The target is the tetratricopeptide repeat domain-containing protein from Candidatus Nitrosotalea okcheonensis.

Target sequence: MRLEQEFIKLNENTVELLSNKGSILAEKYGKISEALVCYNNALEINPDYVNALIGKGSCLATFGETKTAILFYNEALKIDPRNVDALIGKG

Starting binder sequence: MALLSRRELRARLERAADIDAGGDPSDEEVLERTDVWYPVYLRVRRAARRSGSSSSALRPLIRAVEHFNTGKPEDREEAKRYVRELARAL

Computed backbone of the complex, before any changes:
Amino acid sequence: MRLEQEFIKLNENTVELLSNKGSILAEKYGKISEALVCYNNALEINPDYVNALIGKGSCLATFGETKTAILFYNEALKIDPRNVDALIGKG
Amino acid sequence: MALLSRRELRARLERAADIDAGGDPSDEEVLERTDVWYPVYLRVRRAARRSGSSSSALRPLIRAVEHFNTGKPEDREEAKRYVRELARAL
């Protein structure tokens, strides 16, 4: 495997790890601010990671920032137009 | 923005090698694993971007992070070996 391909794979794994941590923090522990940091770090690595966009939207909606949350749900829908979670978040 | 020092990186790598017991990790173990490995990832990313010159030396770390992400027990024992080798080299 070429070095660049290994680095791409490392990035993908790290993005998934951060997004999963964010999900656990928000959904199980109610630590919404810490979850948001995780999603932001994931999006720094891959700005198009659909699950992190949706997760960030959900955190912002929980804070009452509904208009900003909709921006992130819309970004997720640009990448995956039939994403059920993003459509529900806009709902 | 500040990356871990070599001393702090070594300590985290050694802790990560001790955390990875077999079986399915709890949510707390997933959280702690992420806190250990994300700063290591940032160090690897910087090294890879600067030159690519350390690519073969970084392969054990890349493999270790992949193994921790997959959660497979057989991958973890090999990853522990790679992590310990890298920690001693730093």

Every structure and every effect described here is computed by a structure prediction model; no binding has been measured.

The first variant carries Asp35→Ser + Tyr38→Gln + Asn69→Arg. In the starting design, helix 2 of the binder supplies Asp35, which forms a salt bridge with target Lys21, and Tyr38, which lies against target Thr14, Leu18 and Asn41. Asn69, on helix 3, hydrogen-bonds to the backbone of target Asn13. The variant scores far below the starting design, which remains the running best. The model gives no reliable pose, so new contacts cannot be read. Losing a negative charge beside a lysine and an aromatic ring beside a leucine probably hurts, but the three effects are not separable.

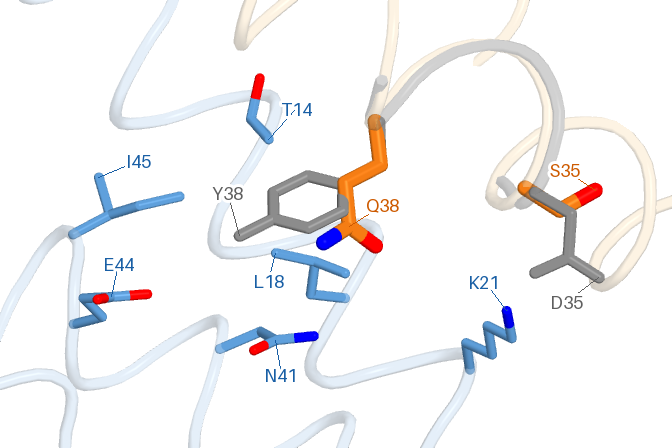
Close-up of Tyr38→Gln and Asp35→Ser near target Thr14, Leu18, Lys21, Asn41, Glu44 and Ile45, with the old side chains gray, the new ones orange and the target residues blue. Throughout, dashed lines are the polar contacts of just the one model drawn; a bond that most other predictions lack is treated as absent in the text.

The next variant combines Leu31→Tyr + Tyr41→Leu + Ile62→Ser + Asn69→Leu. Leu31 sits among target Lys21, Ile24, Leu25 and Tyr29. Tyr41 touches target Leu10, Asn11, Thr14 and Ile45 and hydrogen-bonds to Asn11; Ile62 covers target Glu6 and Leu10, and Asn69 holds the backbone of Asn13. By the score this variant is greatly inferior to the running best. Its placement is again too uncertain to interpret. One likely factor is polarity: leucine at 41 cannot make the side-chain hydrogen bond, and serine at 62 offers little nonpolar surface.

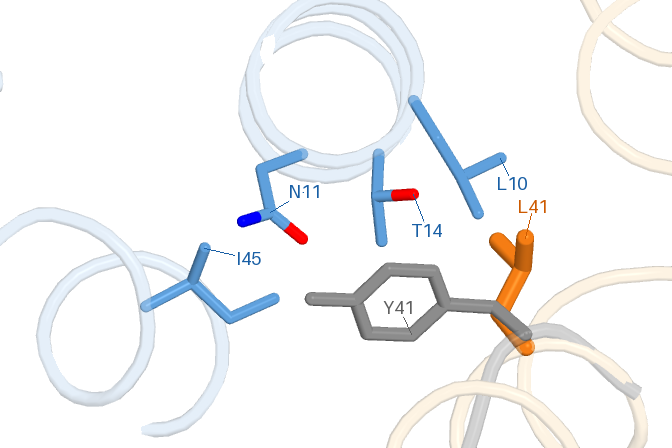
Close-up of Tyr41→Leu with target Leu10, Asn11, Thr14 and Ile45.

Ala16→Leu + Tyr38→His + Tyr41→Ala comes next, still on the starting design. Ala16, in helix 1, has no steady contact with the target, while Tyr38 and Tyr41 make the contacts already described. The variant is a poorer predicted binder, though the drop is less extreme than in the two before it. No dependable pose emerges. Alanine removes nearly all of the tyrosine side chain at 41, and histidine is smaller and more polar than tyrosine at 38, so lost aromatic surface is a reasonable inference.

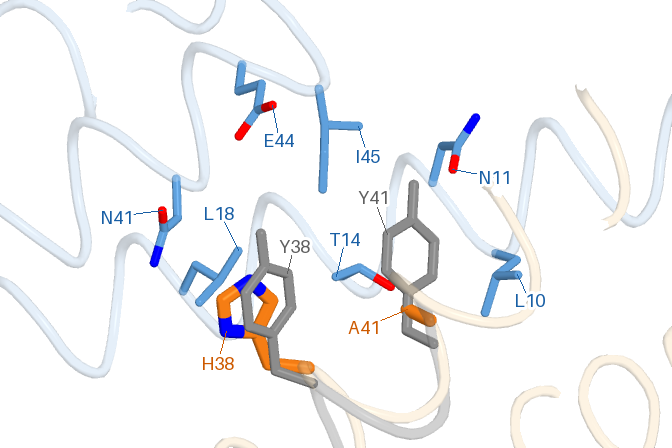
Close-up of Tyr41→Ala and Tyr38→His with target Leu10, Asn11, Thr14, Leu18, Asn41, Glu44 and Ile45.

A double variant, Thr34→Ile + Tyr38→Asn, changes two helix 2 residues. Thr34 rests against target Leu17 and Lys21, and Tyr38 against Thr14, Leu18 and Asn41. Binding is predicted to diminish sharply, and the starting design stays in place. The contacts cannot be trusted here either. Asparagine is small and polar where an aromatic ring faced Leu18, which may explain part of the loss; the share due to isoleucine is unknown.

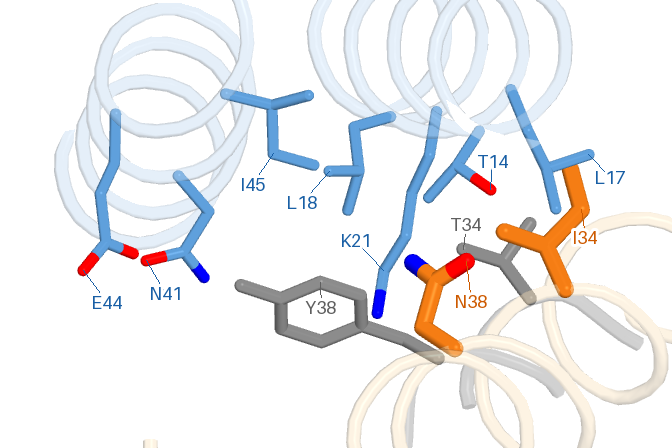
Close-up of Tyr38→Asn and Thr34→Ile, the variant laid onto the earlier design's pose, with target Thr14, Leu17, Leu18, Lys21, Asn41, Glu44 and Ile45.

Trp37→Phe + Arg49→Lys alters two helix 2 positions that have no steady target contact. This variant is a better predicted binder and becomes the running best. Phe37 now meets target Leu17, while Lys49 remains without a steady contact. Elsewhere, binder Arg45 gains a salt bridge with target Glu44, and Leu58 and Leu61 reach Glu6 and Leu10, although Tyr41, Val44 and Val65 each give up a contact. The smaller nonpolar ring may simply fit better beside Leu17.

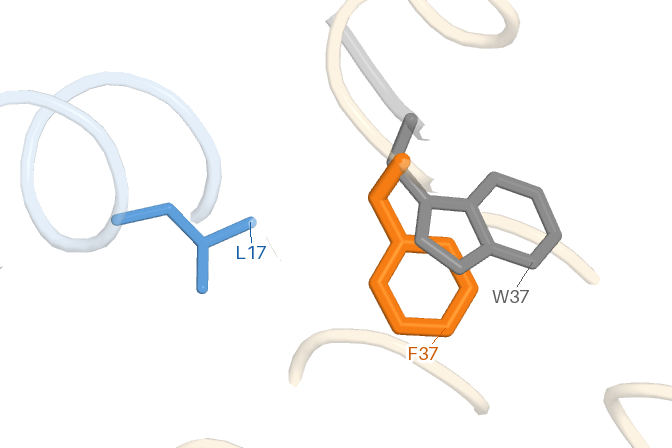
Close-up of Trp37→Phe with target Leu17.

On this new background, one variant has Ser55→Val + Arg59→Leu + Glu66→Tyr. Ser55, in a loop, makes no steady contact; Arg59 touches target Glu6 and pairs with its charge, and Glu66 forms a salt bridge with target Lys9. The variant scores below the running best. Val55 reaches target Leu3 and Phe7, Leu59 reaches Leu3 and Glu6, and Tyr66 lies on Lys9. Both original charge pairs are gone, however, although binder Arg63 now pairs with Glu6. Phe37 and Leu58 also lose their contacts with Leu17 and Glu6, and that lost coverage may outweigh the gains.

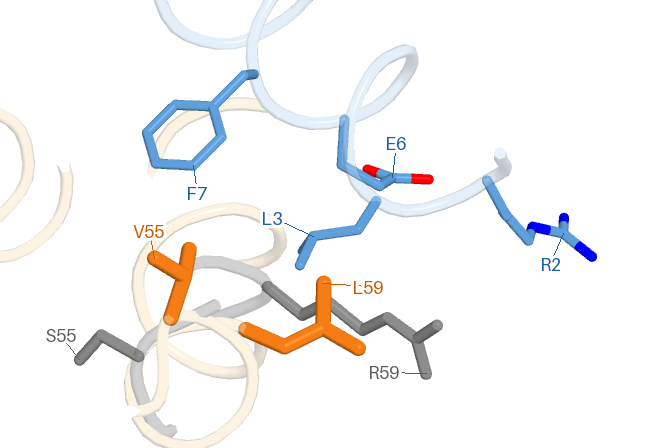
Close-up of Arg59→Leu and Ser55→Val with target Arg2, Leu3, Glu6 and Phe7.

Arg59→Leu + Glu66→Tyr then appears without the loop mutation, replacing the same two salt-bridging residues. It too is inferior by the score, so valine at 55 is not needed to produce a loss. Leu59 again meets target Leu3 and Glu6, and Tyr66 touches Lys9 and Asn13. Leu58 loses both Glu6 and Phe7, and Phe37 loses Leu17. Reduced nonpolar coverage is again a plausible reason, but the two mutations remain unresolved.

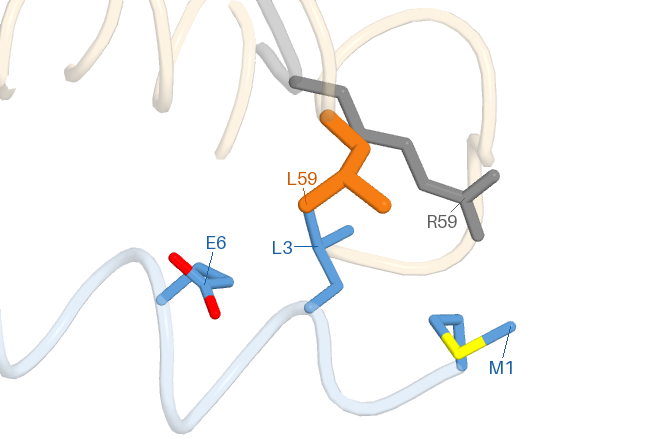
Close-up of Arg59→Leu, the old binder laid onto the new pose, with target Met1, Leu3 and Glu6.

Leu58→Pro + Val65→Thr affects two helix 3 residues. Leu58 contacts target Glu6, Phe7 and Leu10; Val65 contacts Asn13 and Leu17. The result is a poorer predicted binder. Pro58 has no steady target contact, whereas Thr65 keeps both of its neighbors and adds a hydrogen bond to Asn13. The contacts therefore point to the missing leucine surface at 58 as the likelier cost, without proving it.

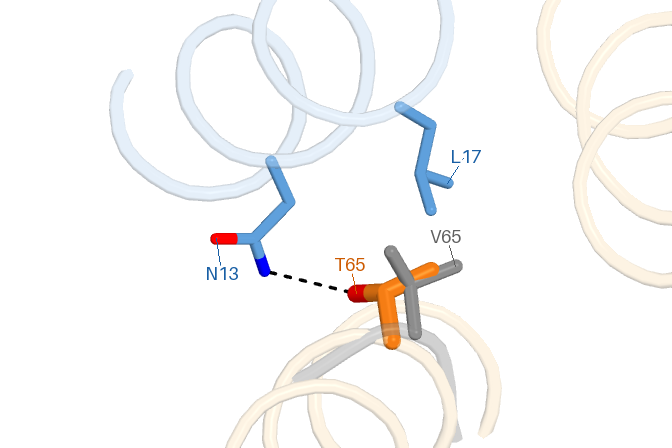
Close-up of Val65→Thr with target Asn13 and Leu17.

In Val30→Ile + Ser53→Pro + Arg59→Leu, Val30 starts against target Ile24, Ser53 only grazes Leu3, and Arg59 holds Glu6. The variant is predicted to diminish binding relative to the running best. Ile30 still meets Ile24, Pro53 brushes Leu3 and Glu4, and Leu59 touches only Leu3. Arg63 picks up a salt bridge with Glu6, yet Leu58 loses Glu6 and Phe7. That loss of side-chain coverage may matter, though no single mutation can be blamed.

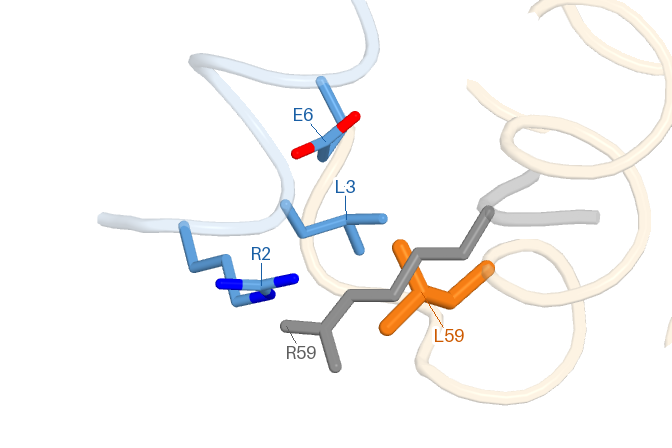
Close-up of Arg59→Leu with target Arg2, Leu3 and Glu6.

Four mutations come together in Leu31→Ile + Tyr38→Phe + Ser56→Pro + Glu66→Tyr. Leu31 occupies the patch formed by target Lys21, Ile24, Leu25 and Tyr29; Tyr38 covers Thr14, Leu18 and Asn41; Ser56 is free of steady contacts; Glu66 pairs with Lys9. The variant scores above the running best and replaces it. Ile31 keeps all its neighbors but Leu25, Phe38 keeps all three of its own, and Pro56 gains none. Tyr66 merely grazes Asn13. The ring at 38 evidently holds its contacts without the hydroxyl, but the source of the gain is unresolved.

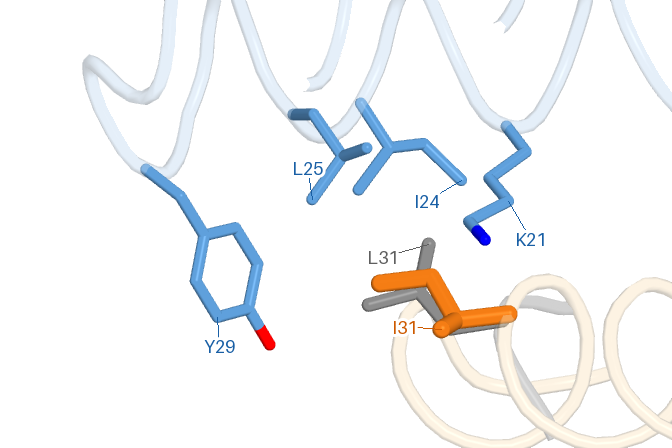
Close-up of Leu31→Ile with target Lys21, Ile24, Leu25 and Tyr29.

Arg33→Val + Ala48→Ile + Val65→Ile follows. Arg33 has no steady contact, Ala48 touches target Phe7, and Val65 touches Asn13 and Leu17. By a large margin this is a better predicted binder, and it becomes the running best. Ile48 now meets Leu3, while Ile65 retains both contacts. Ile31 regains Leu25, Leu58 exchanges Phe7 for Leu10, and the backbone of Ile62 hydrogen-bonds to Asn13. Larger nonpolar side chains at 48 and 65 may bury more surface; Val33 has no visible role at the interface.

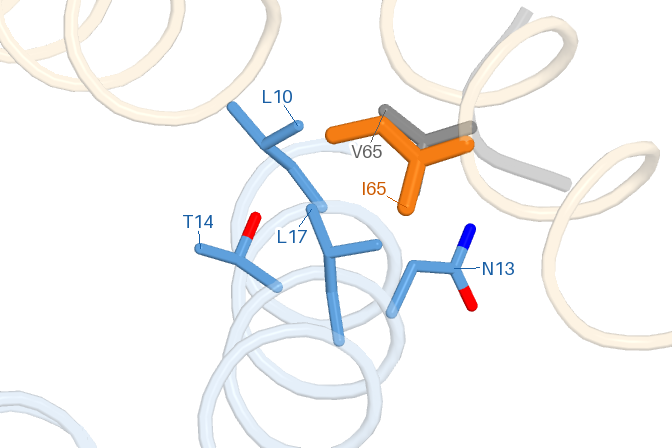
Close-up of Val65→Ile with target Leu10, Asn13, Thr14 and Leu17.

Another set of four is Ile31→Met + Phe37→Tyr + Tyr41→Ile + Arg45→Ala. Ile31 fills the Lys21, Ile24, Leu25 and Tyr29 patch, Phe37 meets Leu17, Tyr41 touches Leu10, Thr14 and Ile45 and hydrogen-bonds to Asn11, and Arg45 contacts Phe7 and pairs with Glu44. The score falls far below the running best. With no dependable pose, the cause stays open, but isoleucine cannot replace the tyrosine's side-chain hydrogen bond, nor alanine the arginine's charge.

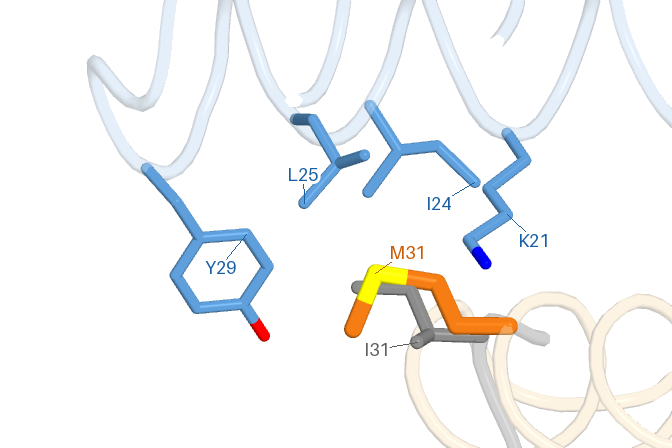
Close-up of Ile31→Met with target Lys21, Ile24, Leu25 and Tyr29.

Tyr41→Met + Arg59→Leu removes the tyrosine just described and an arginine that pairs with target Glu6 while lying near the like charge of target Arg2. The variant is a much poorer predicted binder. Met41 keeps Leu10 and Thr14 but loses Ile45 and the hydrogen bond to Asn11; Leu59 has no steady contact. The Arg45–Glu44 salt bridge also disappears. Methionine's lack of a hydroxyl explains the missing hydrogen bond, though not necessarily the whole drop.

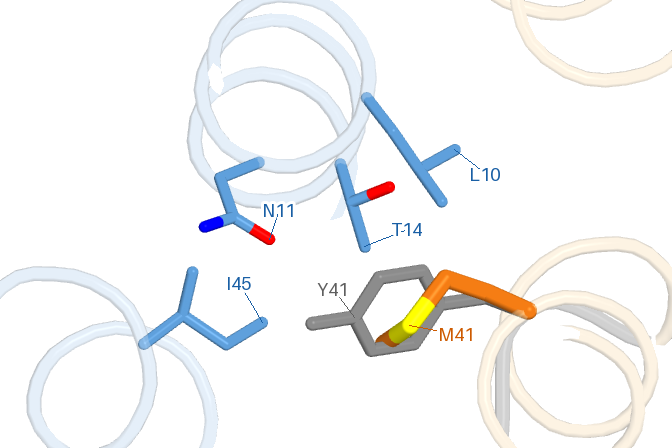
Close-up of Tyr41→Met with target Leu10, Asn11, Thr14 and Ile45.

Arg59→Leu returns with Arg88→Ala, a helix 4 position away from any steady target contact. The score is essentially level with the running best, which is kept. Neither new residue has a steady contact. Losing the attraction to Glu6 may be offset by removing the repulsion from Arg2. This also makes Met41 the likelier source of the preceding loss.

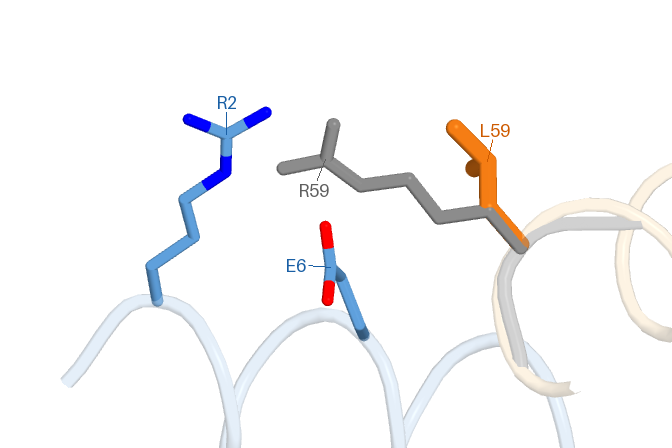
Close-up of Arg59→Leu with target Arg2 and Glu6.

Glu29→Asp + Thr34→Ala + Tyr41→Met changes three helix 2 residues: Glu29 has no steady contact, Thr34 meets target Leu17 and Lys21, and Tyr41 is as before. The variant is far inferior by the score. Ala34 keeps both contacts and Asp29 gains none. Met41 again loses Ile45 and the Asn11 hydrogen bond, and Arg45 again loses Glu44. The repeated pattern implicates position 41, where the polar group is missing.

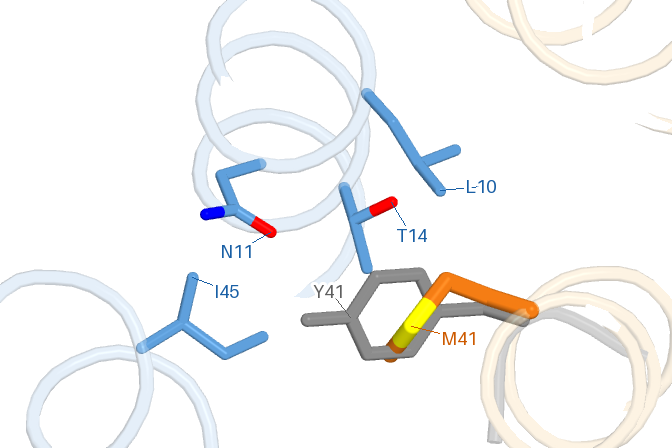
Close-up of Tyr41→Met with target Leu10, Asn11, Thr14 and Ile45.

In Val30→Lys + Phe37→Tyr + Ile62→Met, Val30 lies on target Ile24, Phe37 on Leu17, and Ile62 on Glu6 and Leu10, with its backbone bonded to Asn13. Predicted binding is practically unchanged, and the running best stands. Lys30 and Tyr37 keep their contacts; Met62 keeps its own, including the backbone hydrogen bond, and adds Lys9. Similar size and largely nonpolar character may make methionine acceptable at 62, although opposing effects could cancel.

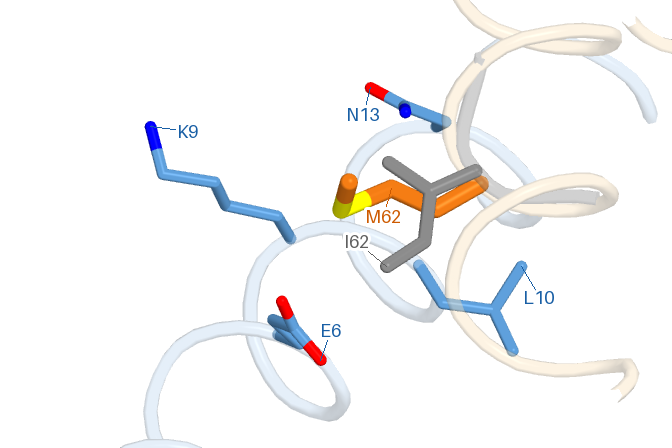
Close-up of Ile62→Met with target Glu6, Lys9, Leu10 and Asn13.

Tyr41→Trp + Leu58→Gly pairs a larger aromatic residue at 41 with the loss of a side chain that touches target Glu6 and Leu10. The variant scores far below the running best. Trp41 retains every listed contact, including the hydrogen bond to Asn11, but Gly58 only skims Glu6. The salt bridges from Arg45 to Glu44 and from Arg59 to Glu6 both vanish. Glycine's missing nonpolar side chain is a likely contributor; tryptophan's greater bulk may be another.

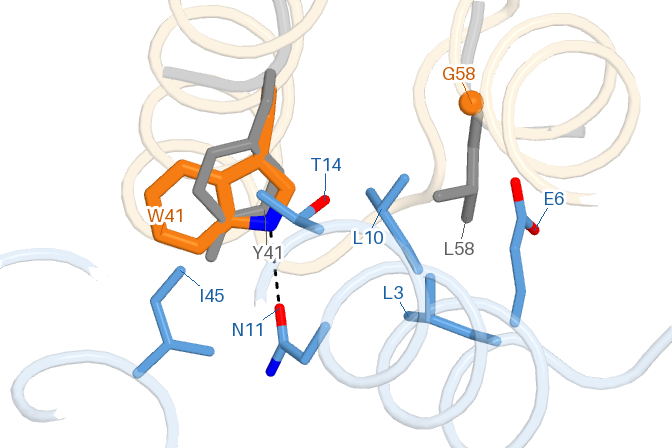
Close-up of Tyr41→Trp and Leu58→Gly with target Leu3, Glu6, Leu10, Asn11, Thr14 and Ile45.

The overall best is the variant that introduced Val33, Ile48 and Ile65 on top of the earlier accepted mutations. It is predicted to be far superior to the starting design.

Final binder sequence: MALLSRRELRARLERAADIDAGGDPSDEEVIEVTDVFFPVYLRVRRAIKRSGSSSPALRPLIRAIYHFNTGKPEDREEAKRYVRELARAL

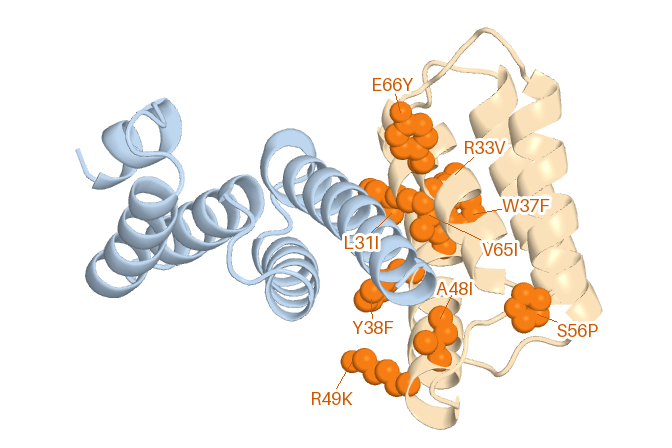
The whole final complex, with the target pale blue, the binder pale orange and the side chains that differ from the start shown as orange spheres.

For this target, the predictions favor a mostly nonpolar helix 2 and helix 3 surface, framed by a few well-placed polar and charged residues. Tyrosine at 41 is the clearest choice to keep: leucine, alanine, isoleucine, methionine and tryptophan all appear in losing variants, always with companions, and both methionine variants lose the same contacts. Position 38 favors a phenylalanine or tyrosine ring beside Leu18; glutamine, histidine and asparagine occur only in losing sets.

Leucine or isoleucine suits position 31, facing Ile24, and phenylalanine suits 37, facing Leu17, where tyrosine also seems tolerated. On helix 3, leucine at 58 is worth keeping, since proline and glycine both accompany losses. Isoleucine or methionine serves at 62, and isoleucine at 65. Isoleucine at 48 belongs to the largest single gain, but its own share is unknown.

Among charged residues, the final model pairs binder Asp27 with Lys28, Asp35 with Lys21 and Arg45 with Glu44, so acids facing the lysines and a base facing Glu44 are sensible. Arg59 looks less essential: its replacement by leucine accompanies several losses but is nearly neutral in the final background. Asn69 is best retained for its hydrogen bond to the Asn13 backbone, though its replacements were never isolated. The main things to avoid are small or strongly polar replacements at 38 and 58, and any replacement of Tyr41 that gives up its hydrogen bond to Asn11. Preserved contacts alone are no guarantee, as the tryptophan variant shows.